# Side-chain replacements in a nanobody against a PerC family regulator

A helical phenylalanine offers the only aromatic ring at this site on a PerC family transcriptional regulator from Escherichia coli. Around it lie leucines, a methionine and many charged residues, mostly basic. All structures and outcomes here come from a prediction model, and none has been tested experimentally.

Target: MVSDDIAERLEQAVLWRRASARWLEVFGRSDLSEQQRMWLLRKRAFCKSQLQVVSTTKQQQINHHIATE

Starting nanobody: QVQLQESGGGLVQAGGSLRLSCAASGNTDNILLNGWYRQAPGKERELVASITNGGTINYADSVKGRFTISRDNAKNTVYLQMNSLKPEDTAVYYCAALVEDPSGRTSSTLGAAPYWGQGTQVTVSS

Here is the predicted structure of the unmutated complex.
């Protein structure tokens, strides 16, 4: 619903923490509808949930995100 | 849980100034973003200004150059300085805080929830 090139590239790079932080910055923009703000909160929450999935990966891969479904 | 208390609204002549305050209490360490919204009669509520916990500020185009959002972290208070007021700025102004929810309660949780003040009336007479 909302496009942000920086956040999308961070997601593609599996940098979920940075993507989550970027979606919060997008949320603060004044030109968004209420539906777009709700979409952004869901998007941020999704990125944060991927951190929980990645954190179950063994310690040797802590410095690399591994996308899991 | 955060409680927000607004103050500073009132009647002012066009061209005048007002400063709104929003004091936060409770678990204020998890505030991600503070915002000022307004709602005029017959119109939808709109975001006027926001400031993130990292200090990034945004304004609605209609108030740029006239309104300034600021935050005093020692007092847990957010301000909206409103200068050069116009009759079209007449509205109920609400302070809002987006607060992170560390509990991760359900799949329907957004990971953060908005908290709202009670609203303060700003009336700008011509």

Numbering is sequential along each chain, without an antibody scheme. The nanobody's CDR1 meets target Leu24 and Phe27, its CDR2 follows target residues Glu25 to Ser30, and its CDR3 reaches from Phe27 to the helix spanning Met38 to Lys48. Each trial applies replacements to the parent, the best design so far, which changes only when a variant outperforms it.

## Trial 1

With Thr52→Lys in CDR2, the modelled interface deteriorates sharply. The threonine only grazes target Glu25. Lysine could in principle pair with that carboxylate, yet the variant has no reliable binding mode. Its length, or its charge near a basic surface, may be responsible.

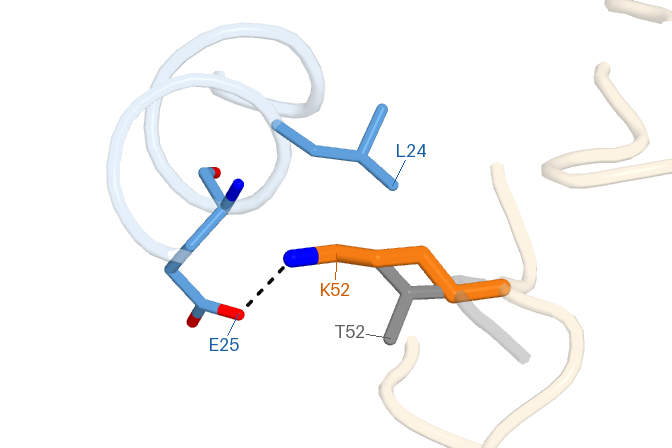
Thr52→Lys beside target Leu24 and Glu25, with the old side chain gray, the new one orange and target residues blue. Here and below, any dashes link polar atoms that lie close in one sampled model; only those that persist from model to model count as bonds in the text.

## Trial 2

Asn58→Phe in CDR2 and Leu110→Ile in CDR3 together decrease predicted affinity. Phe58 retains the asparagine's packing against target Gly28 and Arg29 and adds Glu25. Ile110 keeps target Met38 and Leu41 but loses Arg42, perhaps because branching near the backbone shortens its reach. The salt bridge from framework Arg45 to target Glu34 also disappears.

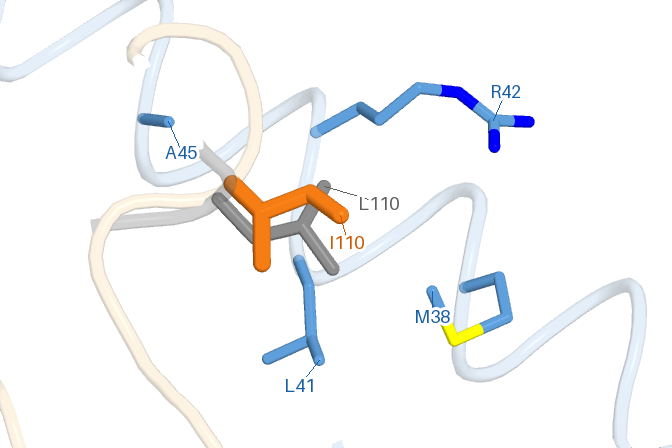
Leu110→Ile with target Met38, Leu41, Arg42 and Ala45.

## Trial 3

Asn58→Arg, alone in CDR2, is expected to hurt greatly. The small, neutral asparagine rests against target Gly28 and Arg29, whereas the arginine variant cannot be placed with confidence. Repulsion from Arg29 is a plausible cause.

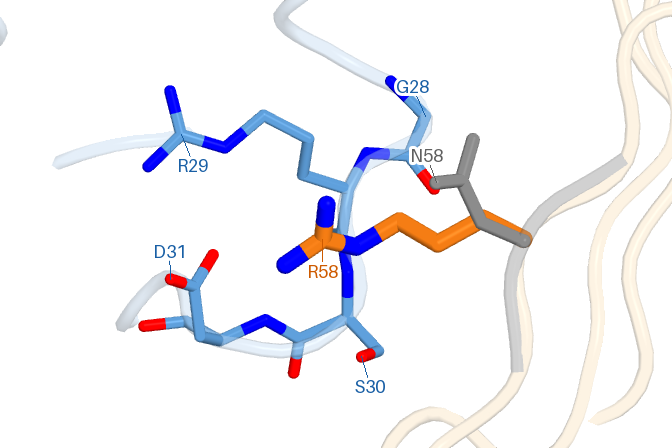
Asn58→Arg, laid onto the parent's pose, with target Gly28, Arg29, Ser30 and Asp31.

## Trial 4

The CDR2 combination Ser50→Pro, Asn53→Asp and Thr56→Phe comes out behind in the prediction. Pro50 and Phe56 still touch the target but lack hydroxyls, so the hydrogen bonds to the target's Gly28 backbone and Glu25, respectively, are lost. Asp53, like the asparagine, only brushes target Leu24. In the framework, Arg45 loses its bridge to target Glu34 and Leu47 leaves target Arg37. The cost cannot be assigned to any one change.

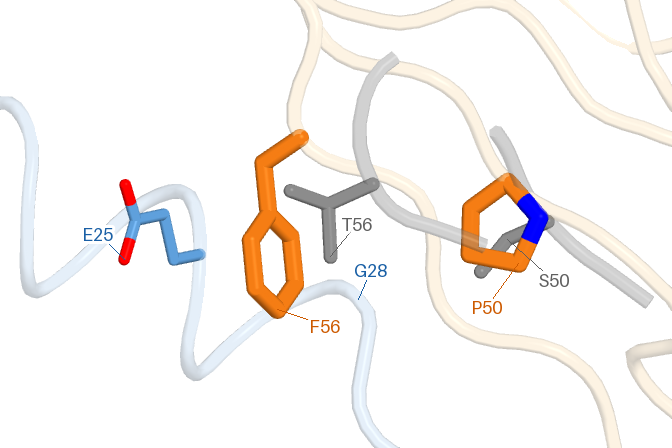
Thr56→Phe and Ser50→Pro with target Glu25 and Gly28.

## Trial 5

Leu98→Lys and Leu110→Tyr, both in CDR3, give what is expected to be a much weaker binder. In the parent, Leu98 sits against target Phe27 and Leu41, and Leu110 against Met38, Leu41 and Arg42. No dependable pose remains. Burying a charge and a hydroxyl in this largely nonpolar patch is probably costly, although their effects are not separated.

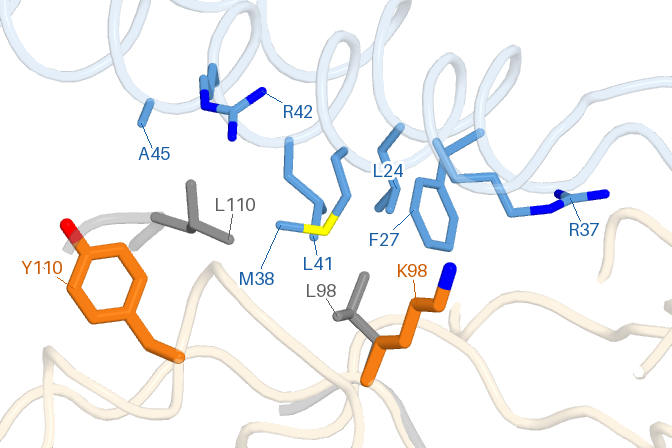
Leu110→Tyr and Leu98→Lys, laid onto the parent's pose, with target residues including Phe27, Met38, Leu41 and Arg42.

## Trial 6

Predicted affinity decreases with Leu33→Ile in CDR1, Tyr59→His in CDR2 and Glu100→Asp in CDR3. The parent's Leu33 leans on target Phe27, its Tyr59 backbone hydrogen-bonds to Ser30, and its Glu100 forms salt bridges with Arg44 and Lys48. The variant's placement is uncertain. Aspartate keeps the charge but may be too short, while isoleucine may fit the target's ring less well.

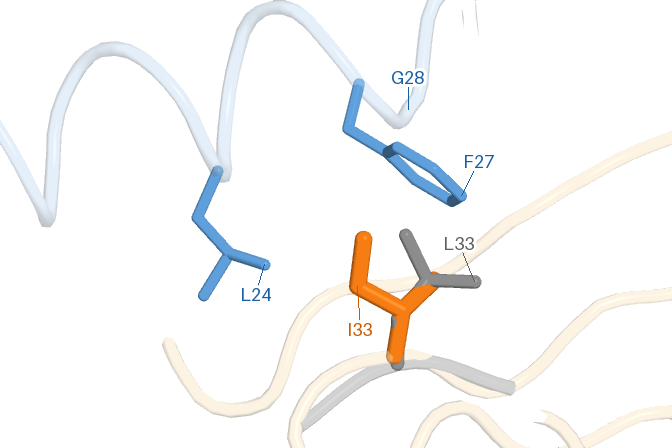
Leu33→Ile with target Leu24, Phe27 and Gly28.

## Trial 7

Leu110→Lys and Gly111→Phe in CDR3 leave predicted affinity essentially unchanged, and the parent is kept. Lys110 gives up the leucine's packing on target Met38, Leu41 and Arg42 and merely skims Ala45. Phe111, replacing a glycine that scarcely reaches target Arg44, takes over that surface along with Ala45. This suggests that either position can supply the patch with a hydrophobic side chain.

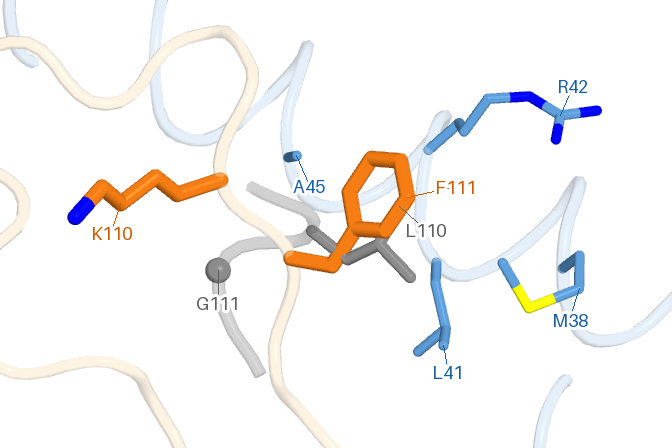
Leu110→Lys and Gly111→Phe with target Met38, Leu41, Arg42 and Ala45.

## Trial 8

The CDR3 replacements Leu98→Val, Gly111→Asn and Ala112→Asp fall far behind in the prediction. No convincing complex emerges. Valine may be too short to span target Phe27 and Leu41 as leucine does. Gly111 and Ala112 have only marginal contact with target Arg44, and larger polar residues there might disturb the loop.

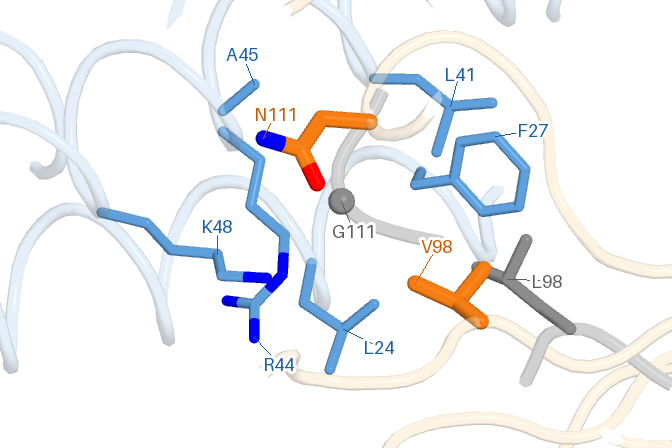
Leu98→Val and Gly111→Asn with target residues including Phe27, Leu41 and Arg44.

## Trial 9

After Asn53→Trp and Tyr59→Leu in CDR2, the modelled interface deteriorates severely. Asn53 lies at the fringe of target Leu24, and Tyr59 bonds to target Ser30 through its backbone, which leucine could also do. These contacts do not explain why the variant lacks a trustworthy pose.

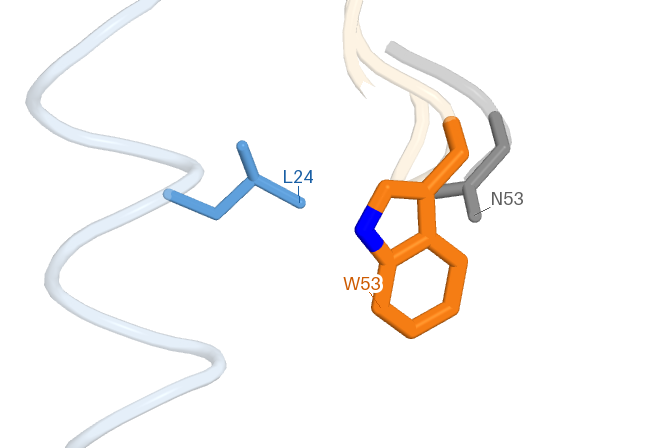
Asn53→Trp beside target Leu24.

## Trial 10

Ser50→Arg and Thr56→Ser in CDR2, with Gly111→Gln in CDR3, are expected to hurt substantially. The model finds no secure arrangement. Ser50 bonds to the backbone of target Gly28, where a long, charged arginine probably lacks room. Serine at position 56 has less surface than threonine to lay against target Glu25, and Gln111 adds polar bulk near target Arg44. Any of these could contribute.

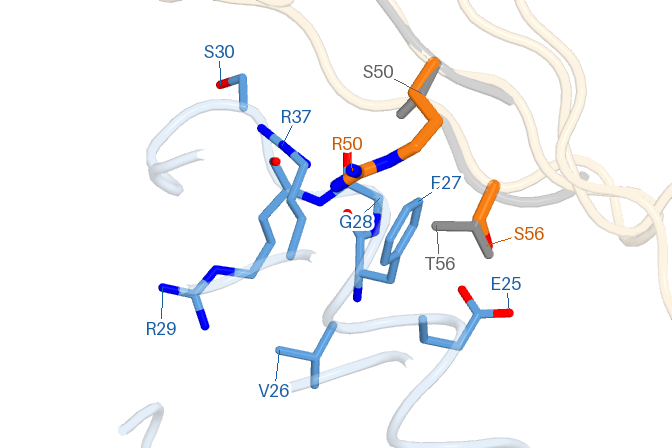
Thr56→Ser and Ser50→Arg, laid onto the parent's pose, with target residues including Glu25, Gly28 and Arg29.

## Trial 11

Glu100→Met in CDR3 produces a large decrease in predicted affinity. Methionine is similar in length but uncharged, so it cannot reproduce the salt bridges to target Arg44 and Lys48, and the pose becomes unreliable. As the sole replacement, it points to this charge pairing as an anchor.

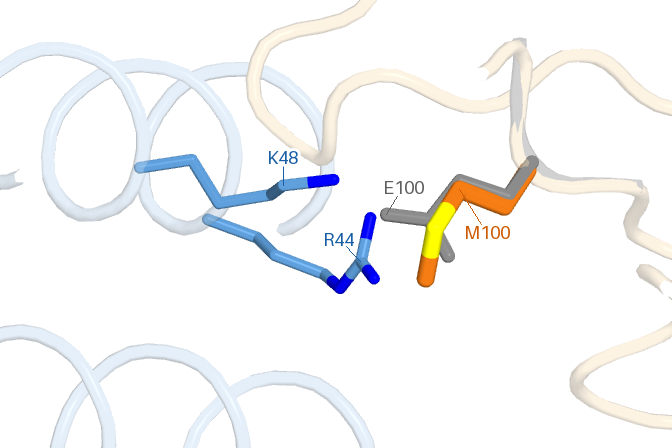
Glu100→Met, laid onto the parent's pose, with target Arg44 and Lys48.

## Trial 12

A variant carrying Leu98→Tyr and Leu110→Val in CDR3 is expected to be a weaker binder. Its docking is doubtful, so new contacts cannot be described. Tyrosine may crowd the leucine's place against target Phe27 and Leu41, while valine may cover too little of Met38, Leu41 and Arg42.

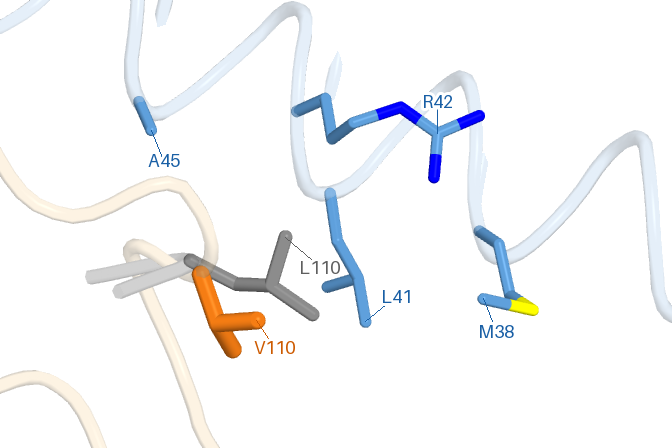
Leu110→Val with target Met38, Leu41, Arg42 and Ala45.

## Trial 13

With Thr109→Pro in CDR3, the modelled interface improves, and the variant becomes the parent. Both residues only graze target Ala45, so contacts do not account for the gain. Proline restricts the backbone and may hold the loop in a shape that suits neighbouring Leu110.

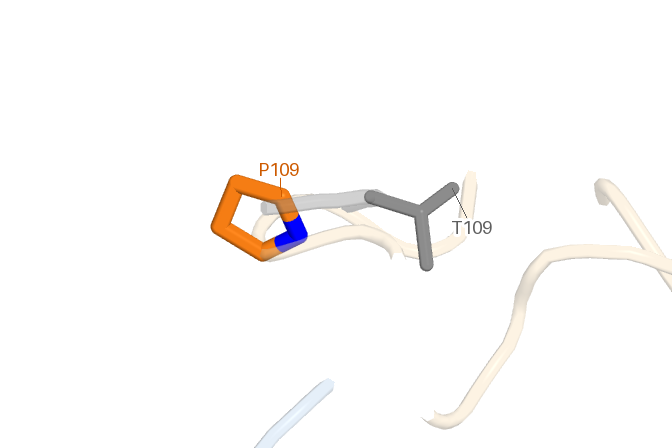
Thr109→Pro, with no target residue close enough to be drawn.

## Trial 14

Leu110→Phe and Ala113→Thr in CDR3 increase predicted affinity, and both pass into the parent. Phe110 meets the same target residues as leucine (Met38, Leu41 and Arg42), presumably covering them more fully with its broad ring. Position 113 has no persistent target contact before or after. The ring is thus the likelier contributor, though it is not tested alone.

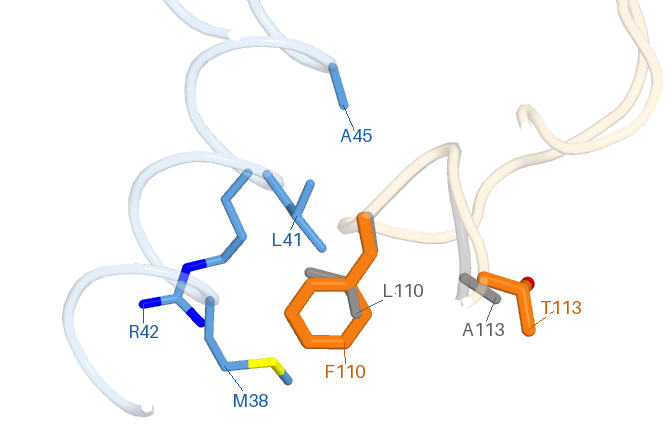
Leu110→Phe and Ala113→Thr with target Met38, Leu41, Arg42 and Ala45.

## Trial 15

Asp29→Ser in CDR1, Thr56→Val in CDR2 and Pro114→Leu in CDR3 come out ahead in the prediction and are carried forward. By this stage Thr56 only brushes target Glu25, whereas the similarly shaped valine packs against it, possibly along its nonpolar stem. Positions 29 and 114 make no steady target contact in either form, but indirect effects cannot be excluded.

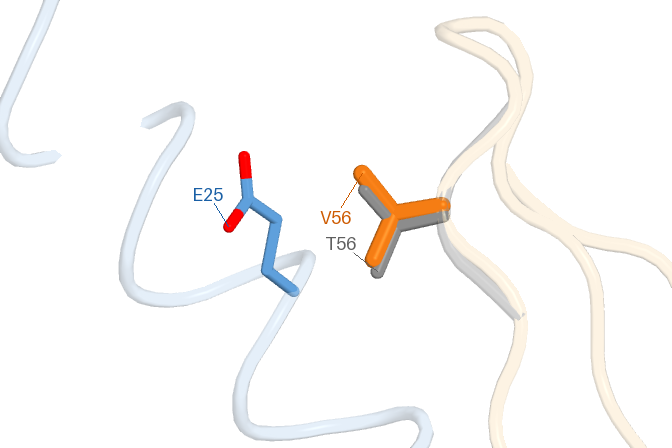
Thr56→Val beside target Glu25.

## Trial 16

Glu100→Tyr and Phe110→Leu in CDR3 yield what is expected to be a far weaker binder. Tyrosine removes the charge facing target Arg44 and Lys48, leucine offers less surface to Met38, Leu41 and Arg42, and no credible pose survives. Since earlier parents accommodate Leu110, the lost salt bridges are probably the greater problem.

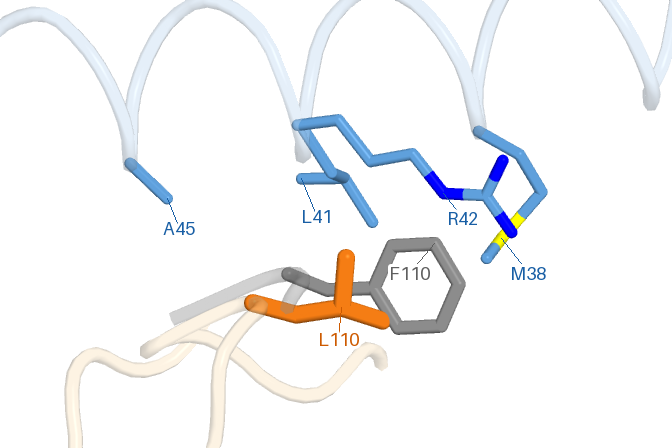
Phe110→Leu with target Met38, Leu41, Arg42 and Ala45.

## The resulting design

The best design, from trial 15, carries Asp29→Ser, Thr56→Val, Thr109→Pro, Leu110→Phe, Ala113→Thr and Pro114→Leu. It comes out far ahead of the starting nanobody in the prediction, with a confidently modelled interface in which Pro109 now rests against target Arg42.

Final sequence: QVQLQESGGGLVQAGGSLRLSCAASGNTSNILLNGWYRQAPGKERELVASITNGGVINYADSVKGRFTISRDNAKNTVYLQMNSLKPEDTAVYYCAALVEDPSGRTSSPFGATLYWGQGTQVTVSS

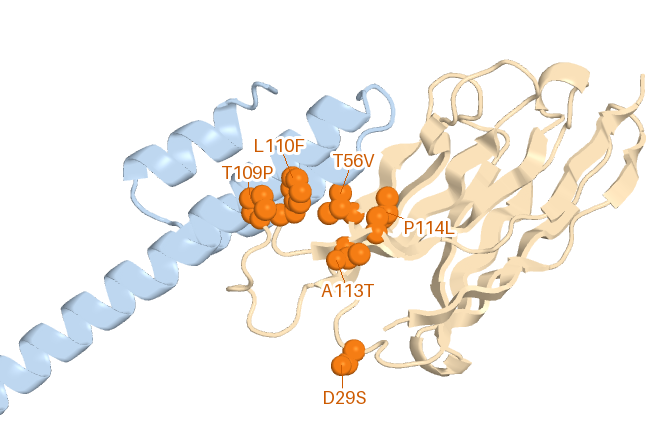
The final complex, with the target pale blue, the binder pale orange and side chains that differ from the start as orange spheres.

## What the target asks of a binder

The predictions favor a hydrophobic centre bordered by specific polar contacts. Binder Leu32, Leu33 and Leu98 cover target Leu24, Phe27 and Leu41, while a large nonpolar residue such as Phe110, preceded by proline, suits Met38, Leu41 and Arg42. Position 100 calls for glutamate to pair with target Arg44 and Lys48.

In CDR2, the favored residues are compact: Ser50 bonding to the target's Gly28 backbone, Val56 against Glu25, and Asn58 against Gly28 and Arg29. The binder's Tyr59 backbone holds target Ser30, and framework Leu47 rests on target Gly28 and Arg37.

The clearest things to avoid, each predicted to hurt on its own, are lysine at binder position 52, arginine at 58 and an uncharged replacement such as methionine at 100. Replacing Ser50 or Leu98, or putting isoleucine or valine at 110, is also disfavored, although that evidence comes only from combined replacements.